Scientist: The target is a MerR family regulatory protein from Pseudonocardia, possibly just one domain of it: MTERPLLTASELAKATGLSVRTIQRYRSMGKLTPETVTPGGQARYNFDKAKRELDALAREARERHGG

The starting antibody Fv, numbered sequentially along each chain, is: VH: QVQLVQSGAEVKKPGSSVKVSCKASGGTFSLRELGWVRQAPGQGLEWVGSVNYFFGRANYARKFQGRVTITADKSSNIAYMELTSLRFEDTAVYYCARLPHDADSDSDDDDDDDDYVWGQGTTVTVSS VL: QSALTQPPSASGSPGQSVTISCTGTYNEIFEDPVVSWYQQHAGKVPKLMIFEDSERASGVPDRFSGSKSGNTASLTVSGLQAEDEADYYCSSDIDFFGFSVFGGGTKLTVL

Structure prediction before any mutation:
Amino acid sequence: MTERPLLTASELAKATGLSVRTIQRYRSMGKLTPETVTPGGQARYNFDKAKRELDALAREARERHGG
Amino acid sequence: QVQLVQSGAEVKKPGSSVKVSCKASGGTFSLRELGWVRQAPGQGLEWVGSVNYFFGRANYARKFQGRVTITADKSSNIAYMELTSLRFEDTAVYYCARLPHDADSDSDDDDDDDDYVWGQGTTVTVSS
Amino acid sequence: QSALTQPPSASGSPGQSVTISCTGTYNEIFEDPVVSWYQQHAGKVPKLMIFEDSERASGVPDRFSGSKSGNTASLTVSGLQAEDEADYYCSSDIDFFGFSVFGGGTKLTVL
Repeated sequence: MTERPLLTASELAKATGLSVRTIQRYRSMGKLTPETVTPGGQARYNFDKAKRELDALAREARERHGG
Repeated sequence: QVQLVQSGAEVKKPGSSVKVSCKASGGTFSLRELGWVRQAPGQGLEWVGSVNYFFGRANYARKFQGRVTITADKSSNIAYMELTSLRFEDTAVYYCARLPHDADSDSDDDDDDDDYVWGQGTTVTVSS
Repeated sequence: QSALTQPPSASGSPGQSVTISCTGTYNEIFEDPVVSWYQQHAGKVPKLMIFEDSERASGVPDRFSGSKSGNTASLTVSGLQAEDEADYYCSSDIDFFGFSVFGGGTKLTVL
């Protein structure tokens, strides 16, 4: 079983089809939780956890817009 | 050299349905985010909905909720938009497009306008 | 509340500058929604000119510039040329999961 490496905001954005700006804004709002933060302040994400959080946010957005 | 190629024009009766396809061609293209935009004769652009292939879910403008279904098939790089219960006012050119929604330009991939392409359009005419 | 408002028309003489406004925001999650601008010549598909408020798409001359302040985005076309005569649309993401809206469009006439 292969454990996935942690992703940067840019790598997570590419993997999910979202922009880096969206990833960083959700992080700054406390809506997307990094697994760890580097000494330089850069977030690192667990893909499966981040995807679950992003899925929840997408559902909330759909509800806001009448979905 | 990626292009979005749409299916041909359709003439439909009121109350029927139309399904428009959109295929990426001329290179490797991911359909992670693909939008559908329509333009009625002499009118402006109107967003219909979008699909994000990775999440497997489509989002729709409230106006079309319940009448539109947008899907994507990652194995073929084809997206579809189906509009049901057609009305005369649904007469329009329907575009698929990779729409920008953020600043996700990787520095090495800053040929970004090649990634924000529009299909040639599909004319749907609703006539009795 | 959900519409982007553009003037229906704008005009200028060759060599002048013209600014097209796009007013409206309703991003309940983000304070600073991104705006894009499209040019559409008659009978053609739309062309992306500006994305992320102010970034020019590849091949777009630097006489096209975008900005945003508060709830109003602006497209400025300086050094106006005859080929700039077209319809211009703003677009904004109203939620970052693929929800978008377009303005009503502005017909730019070069006198």

Colleague: Every structure and outcome here is a computed prediction rather than a measurement.

Scientist: Suppose the starting design acquires light F30→L/D95→N. Which way does binding move?

Colleague: Downward, most likely. Light F30 in CDR-L1 rests against target R25 and Y26, while light D95 in CDR-L3 touches target A61 and H65 and forms a salt bridge with R64. The mutant has no reliable docked position. Losing the ring or the charge could each hurt, but their effects can't be separated. The starting sequence remains the working design.

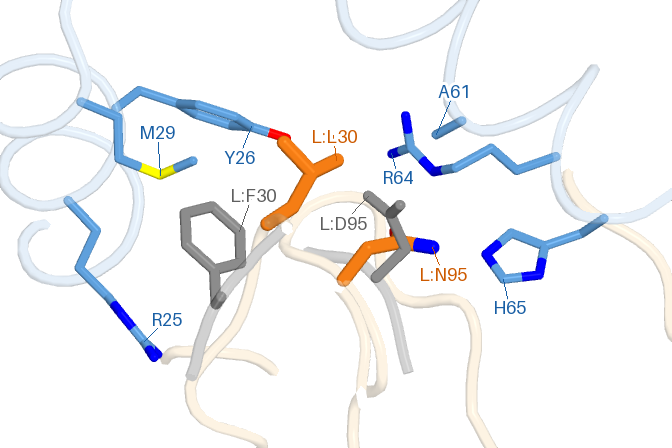
Light F30→L/D95→N laid onto the earlier pose near target R25, Y26, R64 and H65, with old side chains gray, new ones orange and target residues blue. Throughout, dashed lines are the polar contacts of just the one model drawn; the text goes by what most predictions agree on, which may be fewer bonds.

Scientist: Would you class binding with heavy N52→H as increased, decreased or unchanged?

Colleague: Increased, by prediction. In CDR-H2, the asparagine hydrogen-bonds to the backbone of target T16. Histidine bonds to the backbone of target G17 instead and lies against G17 and L18. Glycine leaves the backbone exposed, which may suit a flat, polar ring. Elsewhere, light D93 gains a salt bridge with target R25 and light F96 reaches target K31 and L57, though heavy R32 and F55 each give up some contact. This becomes the working design.

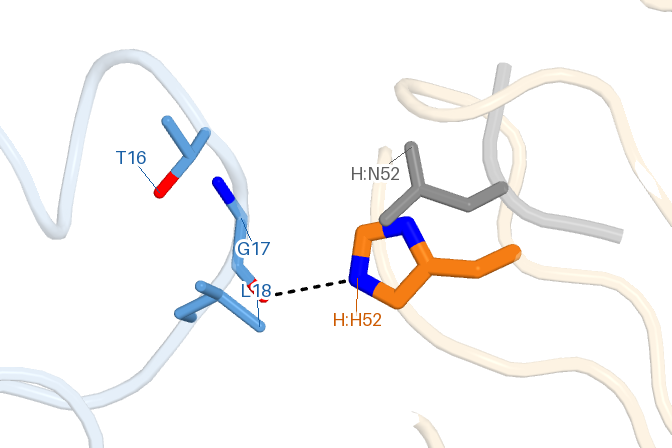
Heavy N52→H beside target T16, G17 and L18.

Scientist: Does binding survive heavy L31→N/light D53→S intact?

Colleague: Yes, and it is predicted to improve. Heavy L31 in CDR-H1 sits against target G17, whereas asparagine only grazes target K14, A15 and G17. Light 53 in CDR-L2 makes no lasting contact in either form. A polar residue may be more comfortable at this edge, but the contacts don't explain the gain. Both mutations carry forward.

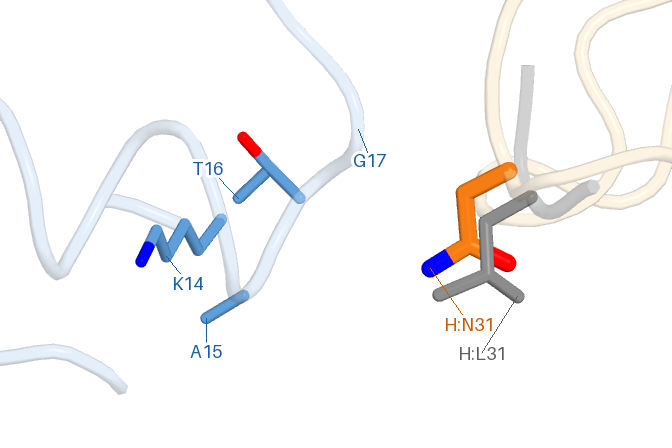
Heavy L31→N near target K14, A15, T16 and G17.

Scientist: Any binding benefit from heavy G56→D/light S53→D?

Colleague: Yes, a predicted benefit. The light mutation restores the original aspartate, and neither position holds a contact before or after. Heavy D102 in CDR-H3, however, now meets target S19 and hydrogen-bonds to its backbone. The effect looks indirect, and neither mutation can take the credit alone. Both enter the working design.

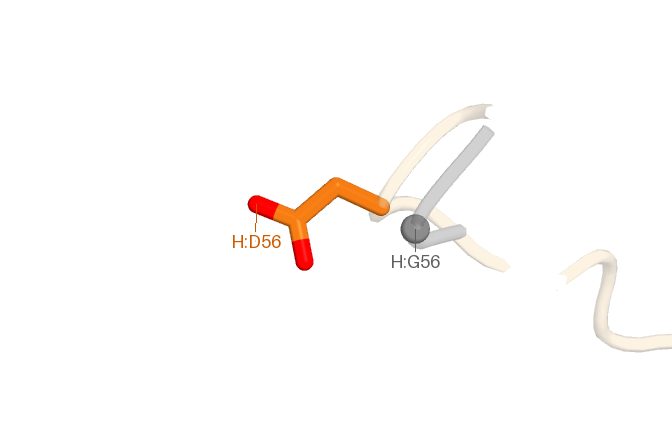
Heavy G56→D, with no target residue close enough to be drawn.

Scientist: How would heavy D104→E/light F99→Y change the interaction?

Colleague: It is expected to weaken it greatly. Heavy D104 sits against target S19, while the longer glutamate only brushes target L18 and S19. Tyrosine at light 99 keeps the phenylalanine's contacts with target A61, R62 and H65. Hydrogen bonds disappear from heavy N59 to target R62, heavy Q65 to target H65 and heavy D102 to target S19. Even these conservative changes may disturb the fit, so the working design stays.

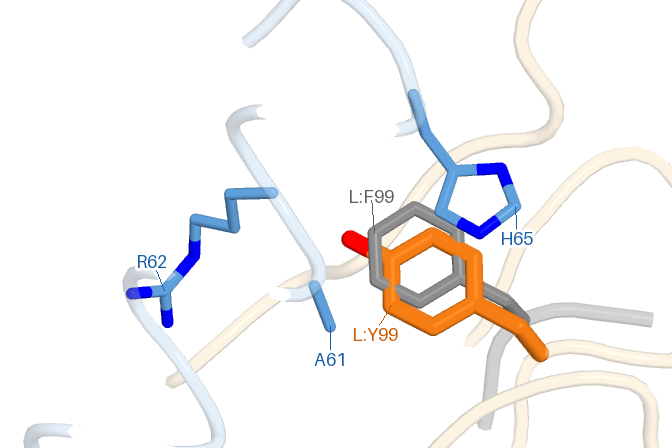
Light F99→Y against target A61, R62 and H65.

Scientist: If the working design takes on light E31→D/V34→A, where does binding go?

Colleague: Sharply downward, most likely. Light E31 has no steady partner, whereas D31 touches target M29 and bonds through its backbone to target R25. Light 34 only skims target R25 either way. But light D93 loses its salt bridge to target R25, heavy S105 its hydrogen bond to target R21, and heavy D102 its fit against target S19. Those losses may outweigh the gains, and the pair is dropped.

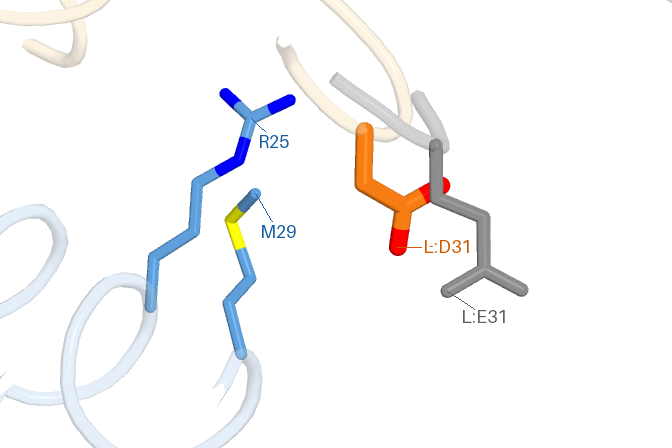
Light E31→D beside target R25 and M29.

Scientist: Is binding increased, decreased or unchanged with heavy R57→L/light A57→P?

Colleague: Decreased, in the prediction. Heavy R57 lies along target R62. Leucine keeps that contact, adds target A58 and removes a pairing of like charges, which sounds attractive. Yet the pose shifts, and despite new contacts elsewhere, heavy N59 loses its bond to target R62 and heavy R62 lets go of target R64 and H65. Light 57 stays off the target, but proline could act indirectly. Neither is kept.

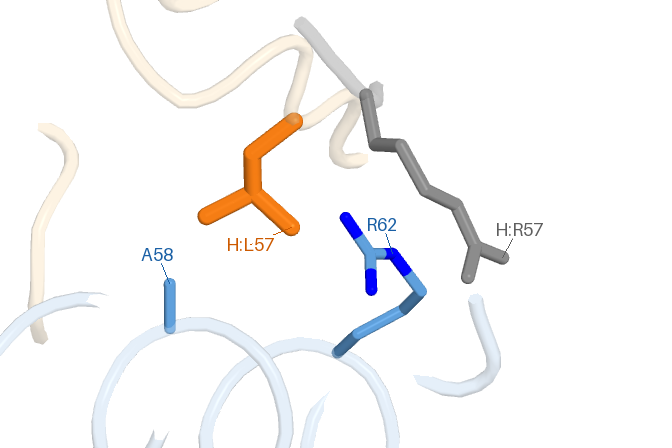
Heavy R57→L near target A58 and R62.

Scientist: Does binding come through light V34→A/F96→D intact?

Colleague: No, it is predicted to weaken severely. Light F96 in CDR-L3 nestles among target Y26, M29, K31 and L57. Aspartate hydrogen-bonds to target Y26 and forms a salt bridge with R25, but abandons the rest, and light D93 loses its own bridge to that arginine. Light 34 loses its faint touch on target R25. The missing ring is my suspect, though this pair can't establish that. The working design is unchanged.

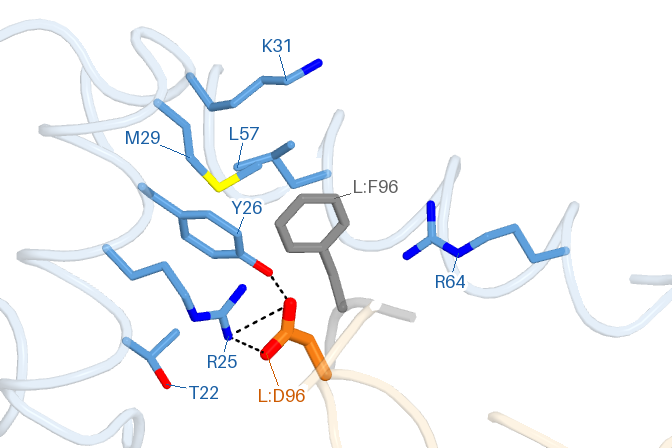
Light F96→D among target residues including R25, Y26, M29, K31 and L57.

Scientist: Is there any benefit from heavy A103→K/light F30→V?

Colleague: None, it's a predicted liability. Heavy A103 in CDR-H3 lightly touches target S19 and R21, and lysine grazes only S19. Light F30 covers target R25 and M29, while the smaller valine hardly reaches R25. Light E31 and D32 gain polar contacts, but heavy N59, D102 and S105 lose hydrogen bonds. Either mutation could be responsible, and neither carries forward.

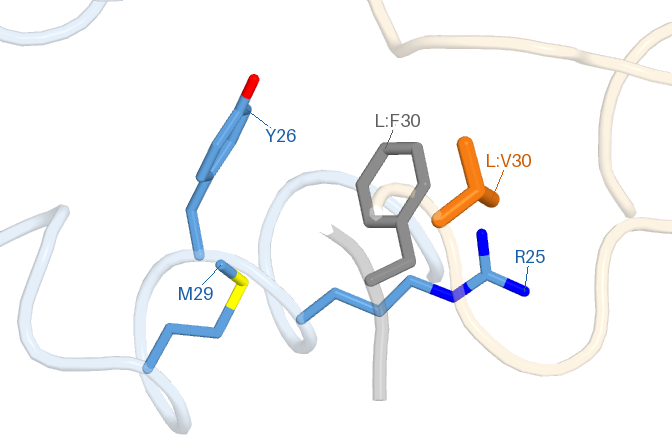
Light F30→V near target R25, Y26 and M29.

Scientist: What would light F96→D alone do to the interaction?

Colleague: It would weaken it greatly, according to the prediction, so this mutation does harm even without light V34→A. Aspartate again pairs with target R25 and Y26, and touches T22, but leaves M29, K31 and L57. Heavy R62 and Q65 also lose their bonds to the backbone of target R64 and H65. I infer that a salt bridge can't replace an aromatic ring covering this largely nonpolar patch. Light F96 stays.

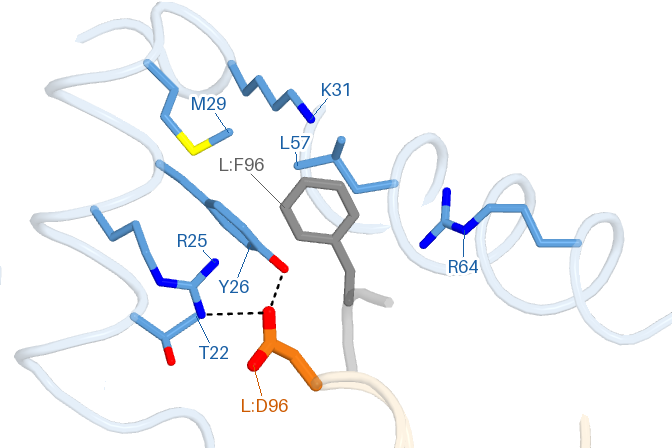
Light F96→D with target residues including T22, R25, Y26, M29 and L57.

Scientist: Imagine the working design with light F30→Y/F99→G. Which direction does binding take?

Colleague: Steeply downward, most likely. Light F30 normally meets target R25 and M29, and light F99 spans target A61, R62 and H65. The mutant can't be placed on the target with confidence. Glycine removes a whole ring and may loosen CDR-L3, while tyrosine adds a hydroxyl that needs room. The blame can't be divided, and both phenylalanines remain.

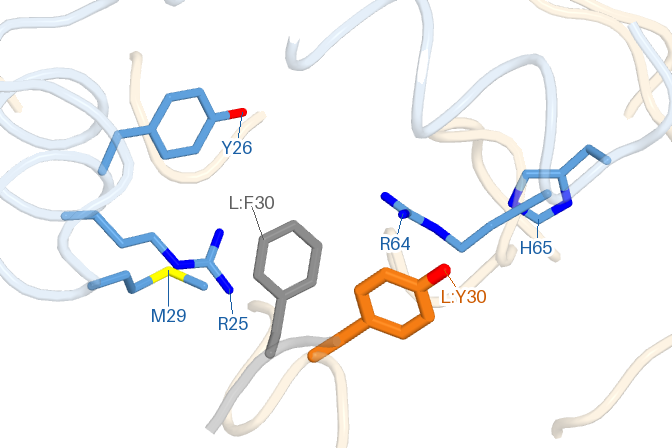
Light F30→Y laid onto the earlier pose, near target R25, Y26, M29, R64 and H65.

Scientist: How do you classify light I94→V/F96→R: increased, decreased or unchanged?

Colleague: Strongly decreased, as modelled. Valine at light 94 keeps the isoleucine's contact with target H65. Arginine at light 96 leaves the patch around target Y26 and L57, bonds to T22 and ends up near the like charge of R21. Heavy R62 and Q65 lose contacts at the target's C-terminal end. This fits light 96 preferring a hydrophobic ring to either charge, though the valine may contribute. Both are set aside.

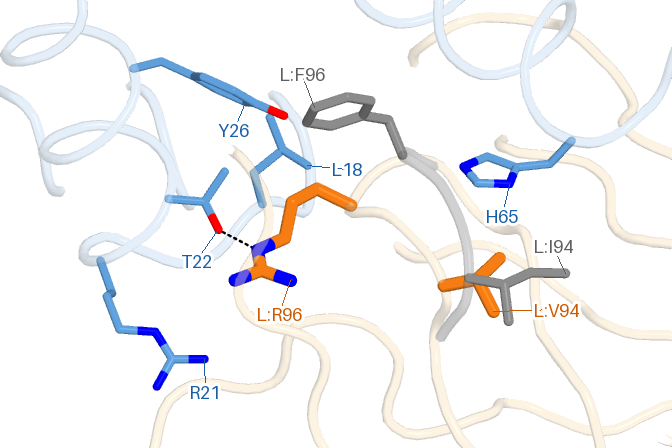
Light I94→V/F96→R with the old binder laid onto the new pose, near target R21, T22, Y26 and H65.

Scientist: Does binding hold up under heavy L99→Q?

Colleague: No, predicted binding falls a long way. Heavy L99, at the base of CDR-H3, has no steady target contact, yet with glutamine no dependable pose emerges. Direct contacts don't explain this. The leucine may support the loop or the pairing of the chains, a job a polar amide could do poorly. The working design keeps it.

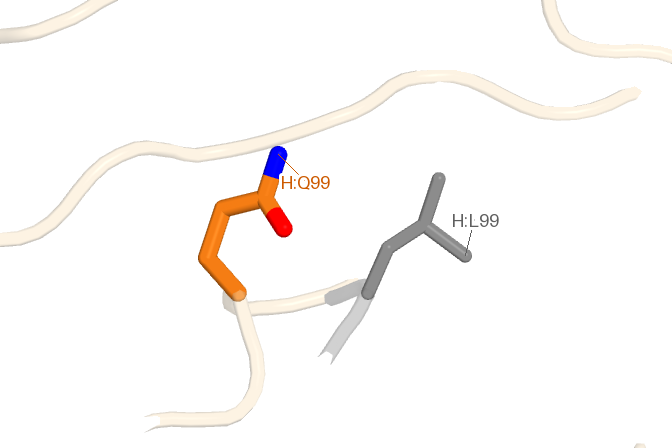
Heavy L99→Q, with no target residue near enough to be shown.

Scientist: Anything to gain from heavy F55→K?

Colleague: Nothing, it's expected to be a major liability. Heavy F55 in CDR-H2 leans on target L54, and the lysine mutant finds no convincing placement. Target D55 is nearby, but a flexible, charged side chain is probably a poor substitute for a ring against leucine. The phenylalanine stays.

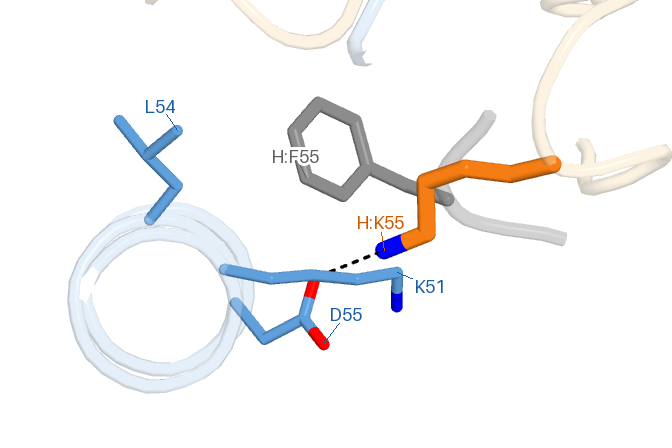
Heavy F55→K near target K51, L54 and D55.

Scientist: How would heavy A103→K by itself alter the interaction?

Colleague: It would likely weaken it. Alanine's light touch on target S19 and R21 shrinks to S19 alone. Heavy F55 picks up target T16, but heavy D102 again loses its bond to the backbone of target S19. Lysine's length, or its charge near target R21, may unsettle the loop. Since it hurts alone, the earlier pair says little about light F30→V. Alanine is retained.

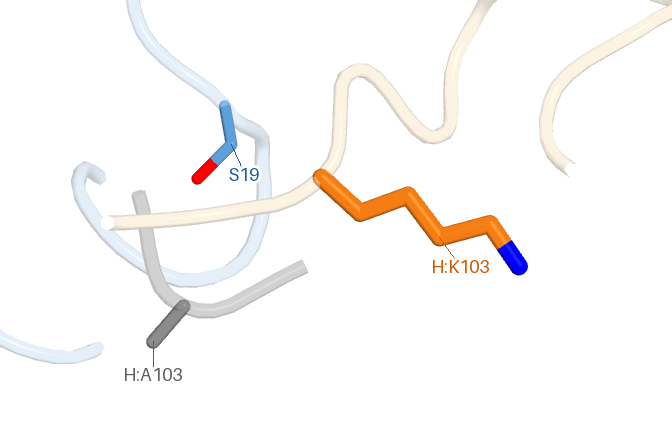
Heavy A103→K near target S19, with the old binder laid onto the new pose.

Scientist: And if the working design acquires heavy H52→P/light I29→V, which way does binding move?

Colleague: Far downward, most likely. Heavy H52 rests on target G17, and proline makes no lasting contact, while light 29 touches target R64 as either residue. Heavy Q65 and S105 lose their bonds to target H65 and R21. Proline could distort CDR-H2 as well as removing the histidine's contact, though it isn't tested alone. Neither is adopted.

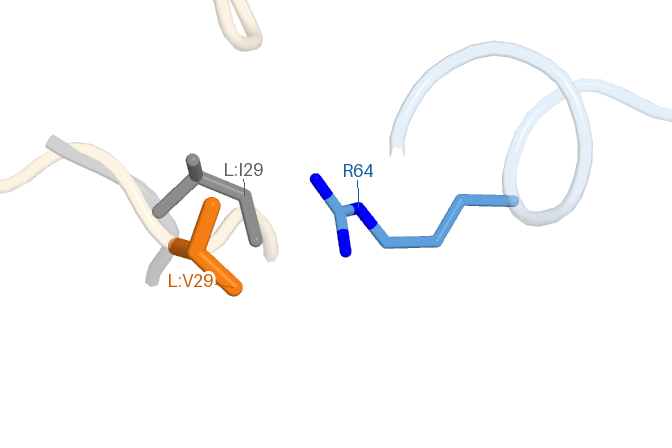
Light I29→V beside target R64.

Scientist: Which design is best overall?

Colleague: The one carrying heavy L31→N/N52→H/G56→D, with the light chain back at its starting sequence. It is predicted to bind far better than the start, with moderate confidence in its interface: VH: QVQLVQSGAEVKKPGSSVKVSCKASGGTFSNRELGWVRQAPGQGLEWVGSVHYFFDRANYARKFQGRVTITADKSSNIAYMELTSLRFEDTAVYYCARLPHDADSDSDDDDDDDDYVWGQGTTVTVSS VL: QSALTQPPSASGSPGQSVTISCTGTYNEIFEDPVVSWYQQHAGKVPKLMIFEDSERASGVPDRFSGSKSGNTASLTVSGLQAEDEADYYCSSDIDFFGFSVFGGGTKLTVL

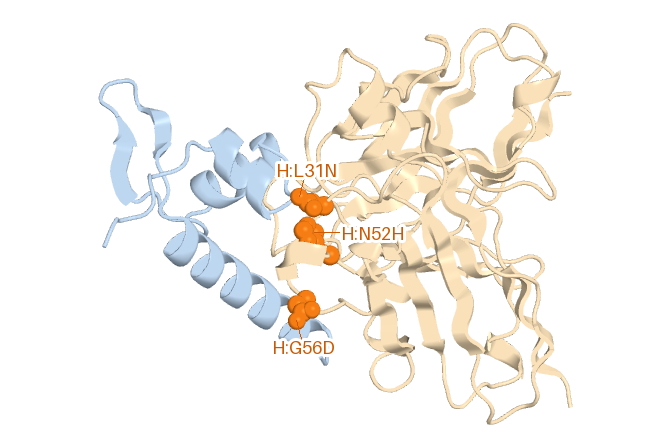
The whole final complex, with the target pale blue, the binder pale orange and side chains that differ from the start as orange spheres.

Scientist: So what does this target want from a binder?

Colleague: The predictions favor aromatic rings over its helical surfaces. Single mutations make the strongest case for light F96, around target Y26, M29 and L57, and heavy F55, against target L54. Light F30 and F99 change only in pairs, and light F97 and heavy F54 are untested, but all contribute to the modelled packing.

Around the target's G17 to S19 loop, they favor compact polar residues: heavy H52 above all, with heavy N31, D102 and D104 alongside. Acidic light E52, D93 and D95 pair with target R21, R25 and R64, respectively, while heavy N59, R62 and Q65 hydrogen-bond to the target's C-terminal stretch.

They argue against charged replacements at light 96 or heavy 55, lysine at heavy 103 and glutamine in place of heavy L99. A new salt bridge or hydrogen bond looks like a poor trade when it costs hydrophobic packing or established contacts elsewhere.